# Design review: a nanobody against a cyanobacterial glutaredoxin

The starting design was a 126-residue nanobody, modelled with all three CDRs touching a glutaredoxin from Cyanophyceae. Every structure and binding outcome here is a computed prediction, with no affinity measurement behind it.

Target sequence: MKITVVKKMKADGTLCRKSANVIDDLNRLGLVDQIDEFVVAEEHEPTSQGIALALKHNVDAAPFFIVEEGDSTRVYTTYFLFLKEIFNQEVSEDDEIAEIMAQNPDLSFI

Starting binder: EVQLVESGGGLVQAGDSLRLSCTASGRISSKASVAWFRQAPGKEREFVSVISLITLTPDYADSVRGRFSISADSAKNTVYLQMNSLKPEDTAVYYCAVSHNTRIVGRVYESEVDHWGQGTQVTVSS

A model of the two together, with the target as the first chain:
């Protein structure tokens, strides 16, 4: 099983906040060693490896997670779903819902 | 095998700026840290700066914080050290170093370095 994390870099060379938070959480959980590759999507560099992967998988946001196992490839755009399914982490329903709502603001129109 | 080549060293006046480059000949792991060390004549080699390729977060020795800036260009397989407001005390051979230790917090220690460059001389005259 090969796990790739695609992270978003701002023009100033630092990670976008959501990408930084995901990496901090992976470190807190002791899971960084289980990630095979971190790939950069540069906000102002359309030829970056991370943008190429986003285009290949029809993803329009970072961070996202690519899991390859044998001939199968799964792509996660929701961090807590990735944690739950790949690492069997206990993820609160409230945290998972909050992440989905942040990615889909139309769902929070009430 | 990874080979590291430093460039950009030279002789400058106090207060000047200089930009060092470290280019790797092979693929560096996306989980590596890239550091700069320096060794002045008659002194032990000391840590200068590091950037984690995981977090893209730099760290610096106190003696250079605020004057030096480290950055990475993954497309060119190159790490830079921008050295501003140079002092005679900054005179040293500067070494690029790669560590595959996946610790993403804090400096790199010499025992954690997997690959060293050959060094580039920086001389700062008064």
């Amino acid at each position: 099983m090969k796990i790739t994390v695609v992270k978003k870099m701002k023009a100033d060379g630092t990670l976008c906040r959501k990408s930084a938070n995901v990496i901090d959480d992976l470190n807190r959980l002791g899971l960084v060693d289980q990630i095979d590759e971190f790939v950069v999507a540069e906000e102002h560099e359309p030829t970056s490896q991370g943008i190429a992967l986003a285009l290949k998988h029809n993803v329009d946001a970072a961070p996202f997670f690519i899991v390859e196992e044998g001939d199968s490839t799964r792509v996660y755009t929701t961090y807590f779903l990735f944690l739950k399914e790949i690492f069997n982490q206990e993820v609160s329903e409230d945290d998972e819902i909050a992440e989905i709502m942040a990615q889909n603001p139309d769902l929070s129109f009430i | 095998e990874v080979q590291l080549v430093e460039s950009g060293g030279g002789l400058v006046q106090a207060g000047d700026s200089l930009r060092l480059s470290c280019t790797a000949s092979g693929r560096i792991s996306s989980k590596a840290s890239v550091a700069w060390f320096r060794q002045a004549p008659g002194k032990e080699r000391e840590f200068v700066s590091v950037i984690s390729l995981i977090t893209l977060t730099p760290d610096y020795a106190d003696s250079v914080r605020g004057r030096f800036s480290i950055s990475a260009d993954s497309a060119k397989n190159t790490v830079y050290l921008q050295m501003n407001s140079l002092k005679p005390e900054d005179t040293a051979v500067y070494y690029c170093a790669v560590s595959h230790n996946t610790r993403i917090v804090g400096r790199v220690y010499e025992s954690e370095v997997d690959h060293w460059g050959q060094g580039t001389q920086v001389t700062v005259s008064s």

Numbering runs sequentially along each chain and follows no antibody scheme. In CDR1, R27 formed a salt bridge with target E37. S30 hydrogen-bonded to the backbone of target F38, K31 to that of D33 and I35, and both leaned against F38. In CDR2, the main chain of L53 and I54 hydrogen-bonded to target K7, while I54 rested on target I23 and F38 and L56 on M9 and L15. In CDR3, T102 hydrogen-bonded to target D33 and I104 lay against N27.

Each mutant was built from, and compared with, the best design so far, called the parent.

## 1. T102N

Introduced into CDR3, T102N had essentially no effect on predicted binding. Asparagine kept threonine's hydrogen bond to target D33, suggesting that either small, neutral donor suits this carboxylate. The starting design remained the parent.

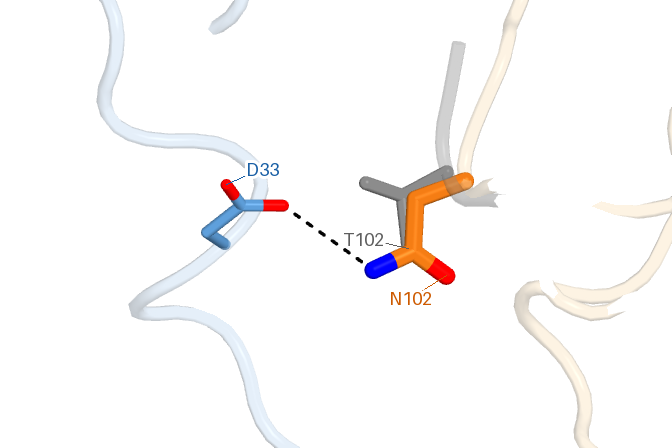
T102N beside target D33, with the old side chain gray, the new one orange and target residues blue. The close-ups each come from a single predicted structure, whose polar contacts are dashed; the text goes by what most predictions agree on, which may be fewer bonds.

## 2. I54S

With I54S in CDR2, predicted binding was far below the parent's, and the mutant could not be placed reliably. Isoleucine had bridged target I23, in a helix, and F38, in a strand. Serine is probably too small and polar to cover that hydrophobic surface. The mutation was dropped.

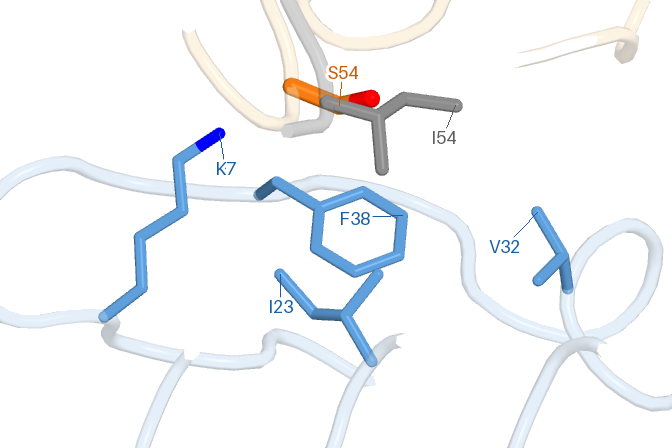
I54S laid onto the parent's pose, with target K7, I23, V32 and F38.

## 3. I54Y

I54Y made modelled binding deteriorate sharply and was also dropped. With no trustworthy pose, the cause can only be inferred: a long, flat ring ending in a hydroxyl may not fit where branched isoleucine sat against target I23 and F38.

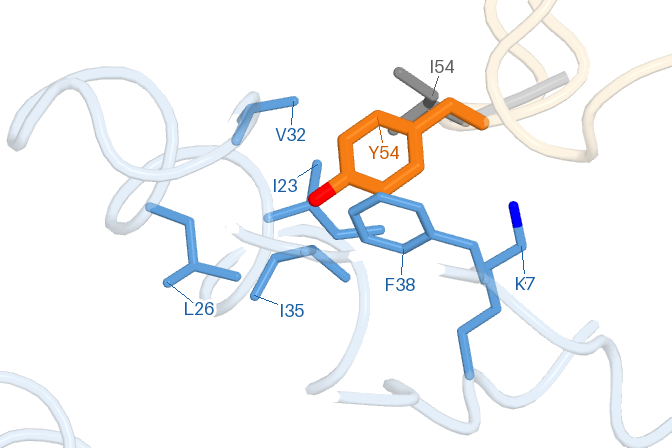
I54Y laid onto the parent's pose, with target K7, I23, L26, V32, I35 and F38.

## 4. S30N+K31L+I54Y

S30N+K31L+I54Y was evaluated next, and the prediction was strongly unfavorable. Its placement was uncertain, and it was discarded. Leucine cannot donate the side-chain hydrogen bonds that lysine can offer the target backbone at D33 and I35. However, I54Y alone had already caused a large loss, so little could be learned about the two CDR1 mutations.

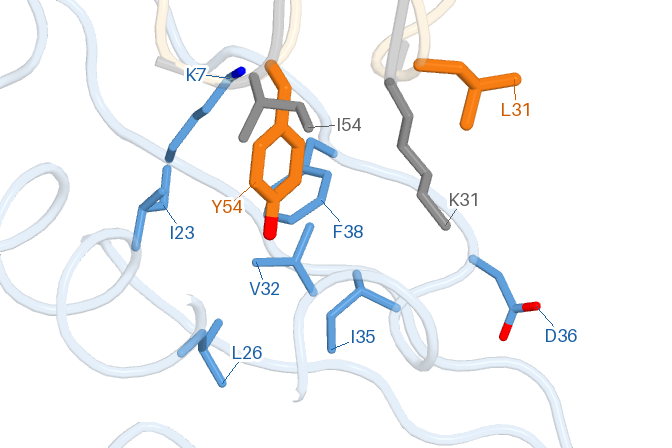
I54Y and K31L laid onto the parent's pose, with target K7, I23, L26, V32, I35, D36 and F38.

## 5. K31R+T102D+I104A

Introduced together, K31R+T102D+I104A severely impaired predicted binding, leaving no dependable pose, and none was kept. Arginine changed the shape of the group facing the target backbone, aspartate put a negative charge where threonine had bonded to target D33, and alanine removed most of the side chain that met N27. Any of these could have contributed.

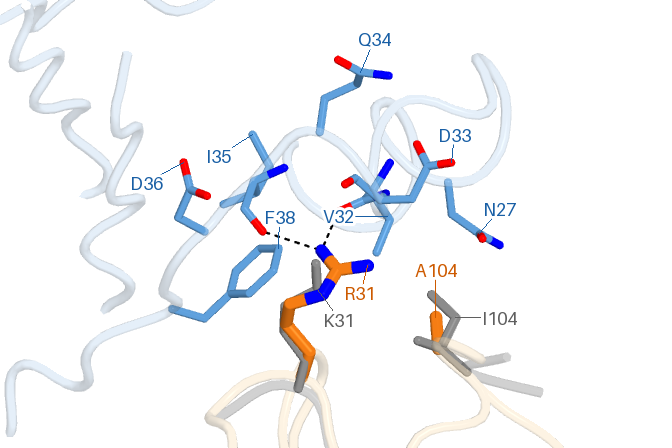
K31R and I104A with target N27, V32, D33, Q34, I35, D36 and F38.

## 6. I54W

For I54W, computed binding was down steeply, and the binder's position was again unresolved. Tryptophan is hydrophobic but much bulkier than isoleucine. Alongside serine and tyrosine, it suggested that the site at target I23 and F38 selects for size and shape as well as nonpolar character. I54 stayed.

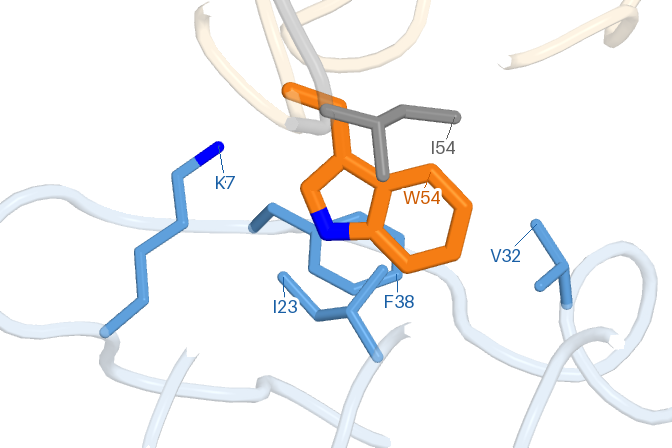
I54W laid onto the parent's pose, with target K7, I23, V32 and F38.

## 7. I104T

With I104T in CDR3, predicted binding held about steady. Threonine hydrogen-bonded to target N27, against which isoleucine had simply packed, while binder I54 lost its contact with target I23. The gain and loss may have offset each other. The parent was unchanged.

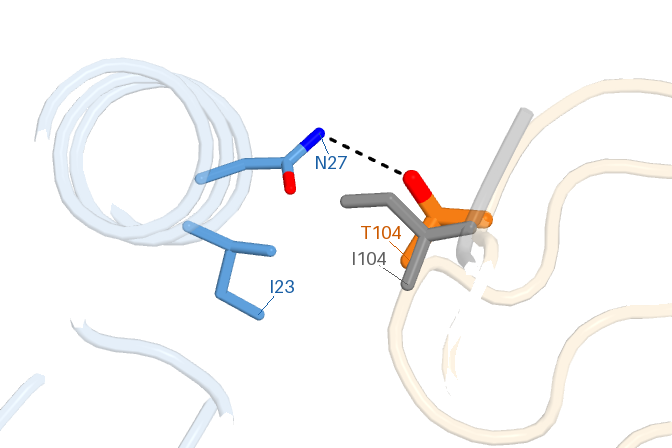
I104T with target I23 and N27.

## 8. T57R

T57R was assessed in CDR2, and the computed verdict was favorable. Threonine had made no lasting contact, whereas arginine reached target D24 and formed a salt bridge. Its length and positive charge apparently recruited an acidic helix residue beside the existing interface. This mutant became the parent.

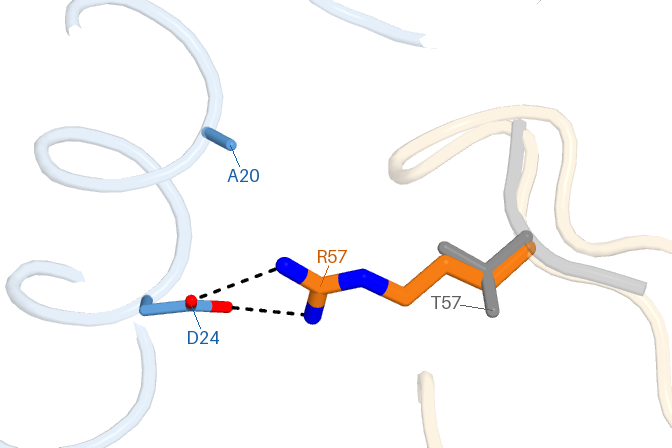
T57R with target A20 and D24.

## 9. S30G+L56I+T102R

In combination, S30G+L56I+T102R impaired predicted binding. Glycine gave up serine's hydrogen bond and packing at target F38, only grazing it and E37. I56 still met target M9 and L15, R102 formed a salt bridge with D33, and framework A75 gained contact with target E45. The loss at position 30 was a plausible cause, though this mutant did not isolate it. All three were dropped.

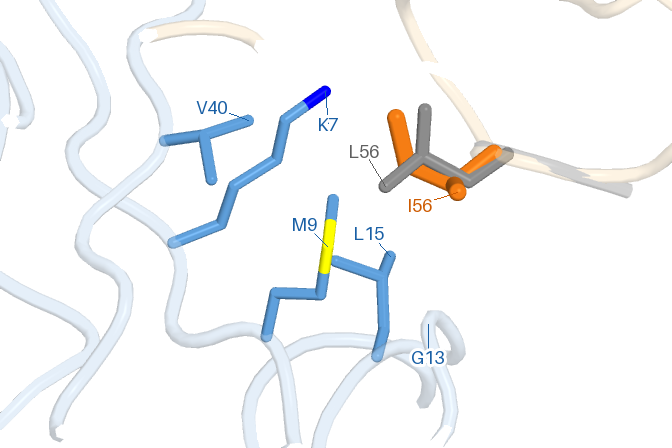
L56I with target K7, M9, G13, L15 and V40.

## 10. R27V

R27V left modelled binding roughly flat against the parent. The CDR1 salt bridge with target E37 disappeared, and valine found no stable partner. That ion pair evidently contributed little, as is common when water competes for the charges. The parent kept R27.

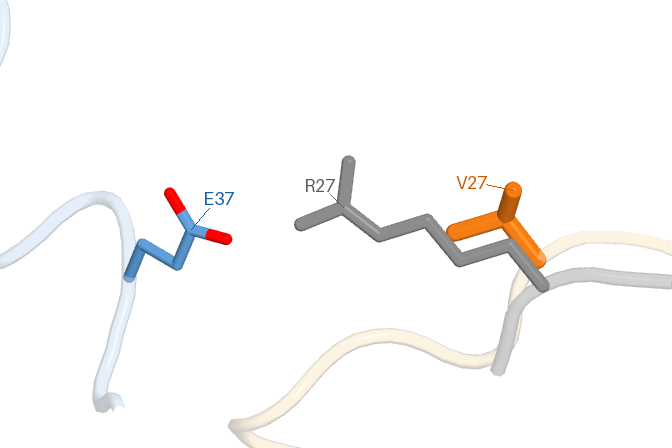
R27V with target E37.

## 11. K31W

With K31W, predicted binding deteriorated greatly, and no reliable complex emerged. Lysine had laid its flexible chain against target F38 while hydrogen-bonding to the backbone of D33 and I35. A rigid indole probably could not do both jobs in that space. K31 was retained.

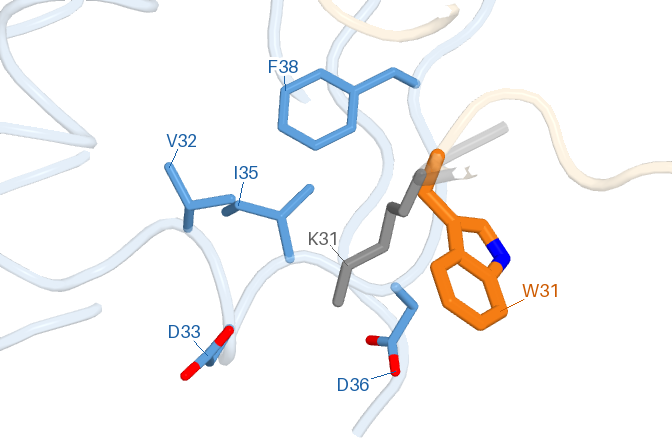
K31W laid onto the parent's pose, with target V32, D33, I35, D36 and F38.

## 12. T55V+L56F+T102N

T55V+L56F+T102N was evaluated as a set, and the prediction was favorable. V55 settled against target L15 and I23, which threonine had only brushed. F56 kept leucine's contacts with M9 and L15 and extended to K7 and V40 on the target's strands. N102 preserved the hydrogen bond to D33, and binder K31 gained one to the backbone of target V32.

Since T102N alone had been neutral, the CDR2 changes were the likelier source, but their shares could not be separated here. All three passed into the new parent.

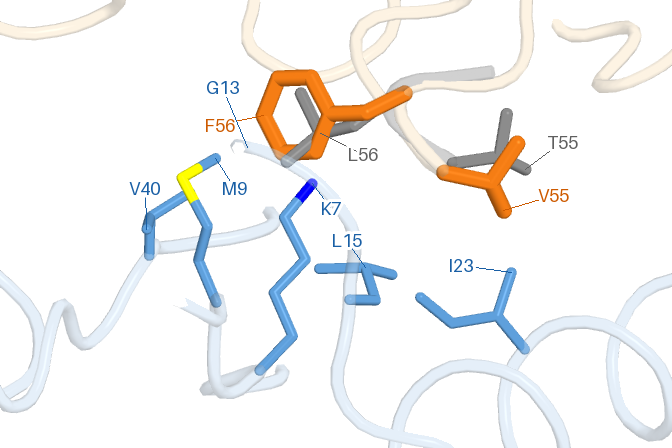
L56F and T55V with target K7, M9, G13, L15, I23 and V40.

## 13. N102F

Introduced into this parent, N102F severely weakened predicted binding and was discarded. The hydrogen bond to target D33 was lost, and the ring made only glancing contact. Threonine and asparagine had both supplied a donor, so a bulky group without one was probably a poor neighbor for the carboxylate.

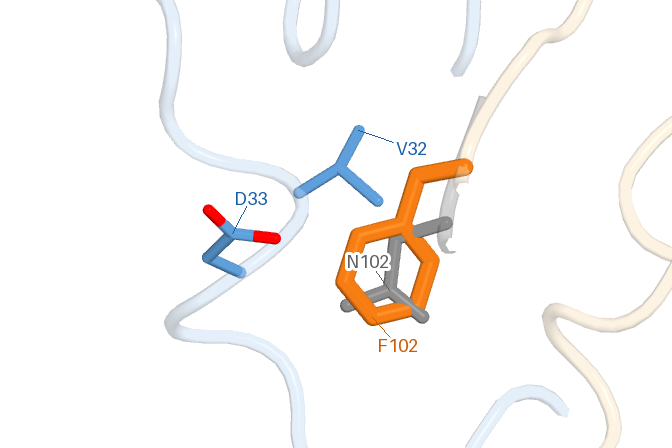
N102F with target V32 and D33.

## 14. F56E

F56E sent computed binding far down, with no credible placement of the binder. Phenylalanine had covered target K7, M9, L15 and V40. Despite the lysine, this patch is mostly nonpolar, and burying a carboxylate there would likely be costly. F56 stayed.

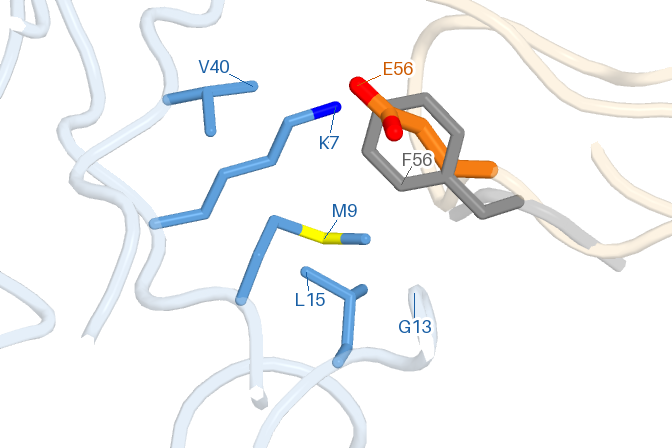
F56E with target K7, M9, G13, L15 and V40.

## 15. R27G+S30D+R57K

With R27G+S30D+R57K, predicted binding deteriorated heavily and the pose became uncertain, so the set was dropped. R27 no longer had a steady contact in the parent, though glycine could have loosened CDR1. Aspartate replaced serine's hydroxyl at target F38 with a negative charge near E37. Lysine kept arginine's charge but might have paired less well with target D24. No single cause could be assigned.

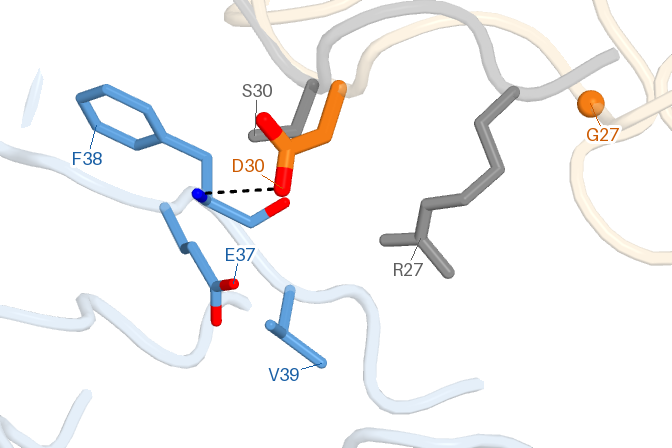
S30D and R27G with target E37, F38 and V39.

## 16. V55T

V55T, a return to the original residue, was evaluated alone, and the computed call was favorable. Threonine only skimmed target L15 and I23, where valine had packed, so the contacts did not explain the gain. The result did suggest that L56F, rather than T55V, had driven the improvement in mutant 12. This mutant became the parent.

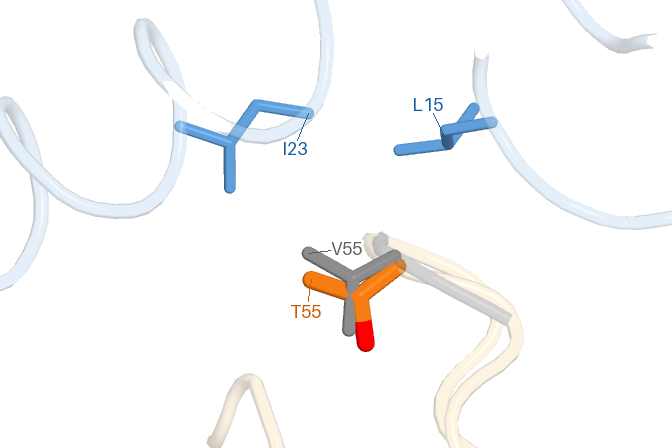
V55T with target L15 and I23.

## 17. T55S+P58R+H100N

Introduced together, T55S+P58R+H100N improved predicted binding. S55, like threonine, made only light contact with target L15 and I23. R58 just reached the target loop at D12, G13 and T14, where proline had had no steady contact. Position 100 in CDR3 stayed unengaged, while binder I104 gained packing against target I23.

That packing, or a positive charge near D12, may have helped, but no mutation could be credited individually. All three were carried forward.

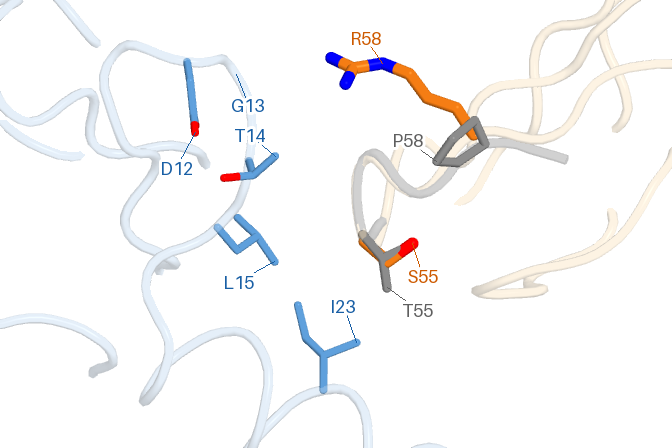
T55S and P58R with target D12, G13, T14, L15 and I23.

## 18. S30G

With S30G alone, predicted binding was down against the parent, and the mutation was not kept. Glycine lost serine's hydrogen bond and packing at target F38, merely brushing it and K7. Binder K31 also lost its bond to the backbone of target V32. Serine thus appeared to steady this stretch of CDR1, supporting the suspicion raised by mutant 9.

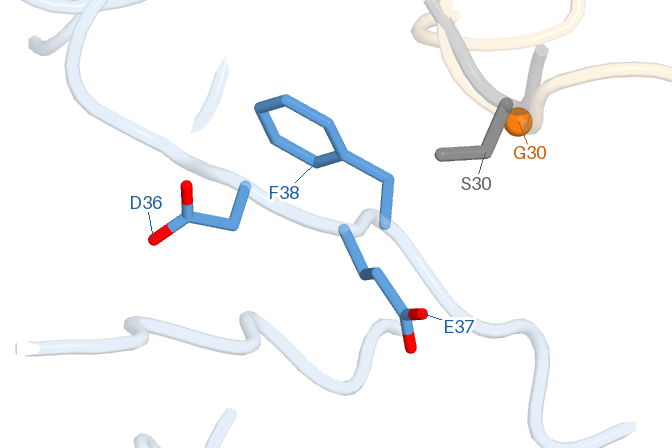
S30G with target D36, E37 and F38.

## The final design and what the target wants

The best design overall was mutant 17, which differed from the start by T55S+L56F+T57R+P58R+H100N+T102N. Its interface was modelled with confidence, and its predicted binding was far better than the starting design's.

Final binder: EVQLVESGGGLVQAGDSLRLSCTASGRISSKASVAWFRQAPGKEREFVSVISLISFRRDYADSVRGRFSISADSAKNTVYLQMNSLKPEDTAVYYCAVSNNNRIVGRVYESEVDHWGQGTQVTVSS

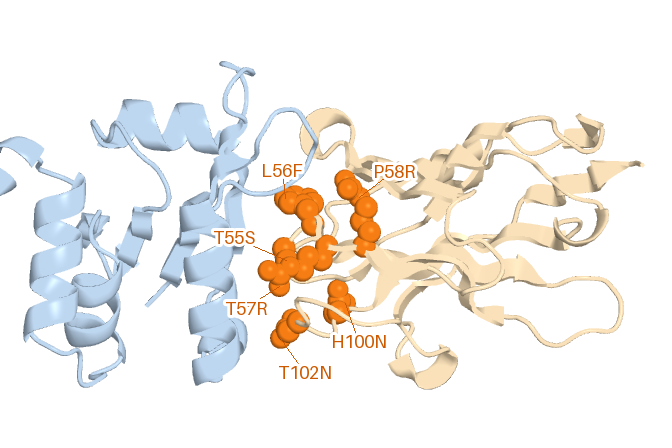
The whole final complex, with the target pale blue, the binder pale orange and the side chains that differ from the start as orange spheres.

The predictions favored a hydrophobic center supplied by CDR2. Isoleucine at 54 suited target I23 and F38, with the main chain of 53 and 54 bonded to K7. Phenylalanine at 56 suited the broader patch of K7, M9, L15 and V40. Between them, position 55 did better with a small polar residue than with valine.

Around that center, they favored specific polar partners: serine at 30 for the backbone of target F38, lysine at 31 for the backbone of V32, D33 and I35, arginine at 57 for D24, and a small neutral donor, threonine or asparagine, at 102 for D33. Position 104 accepted isoleucine or threonine against N27, and the salt bridge from position 27 to E37 appeared dispensable. R58 and N100 were supported only as part of a set.

The changes to avoid, according to the predictions, were serine or large aromatics at 54, glutamate at 56, glycine at 30, and bulky rings at 31 or 102.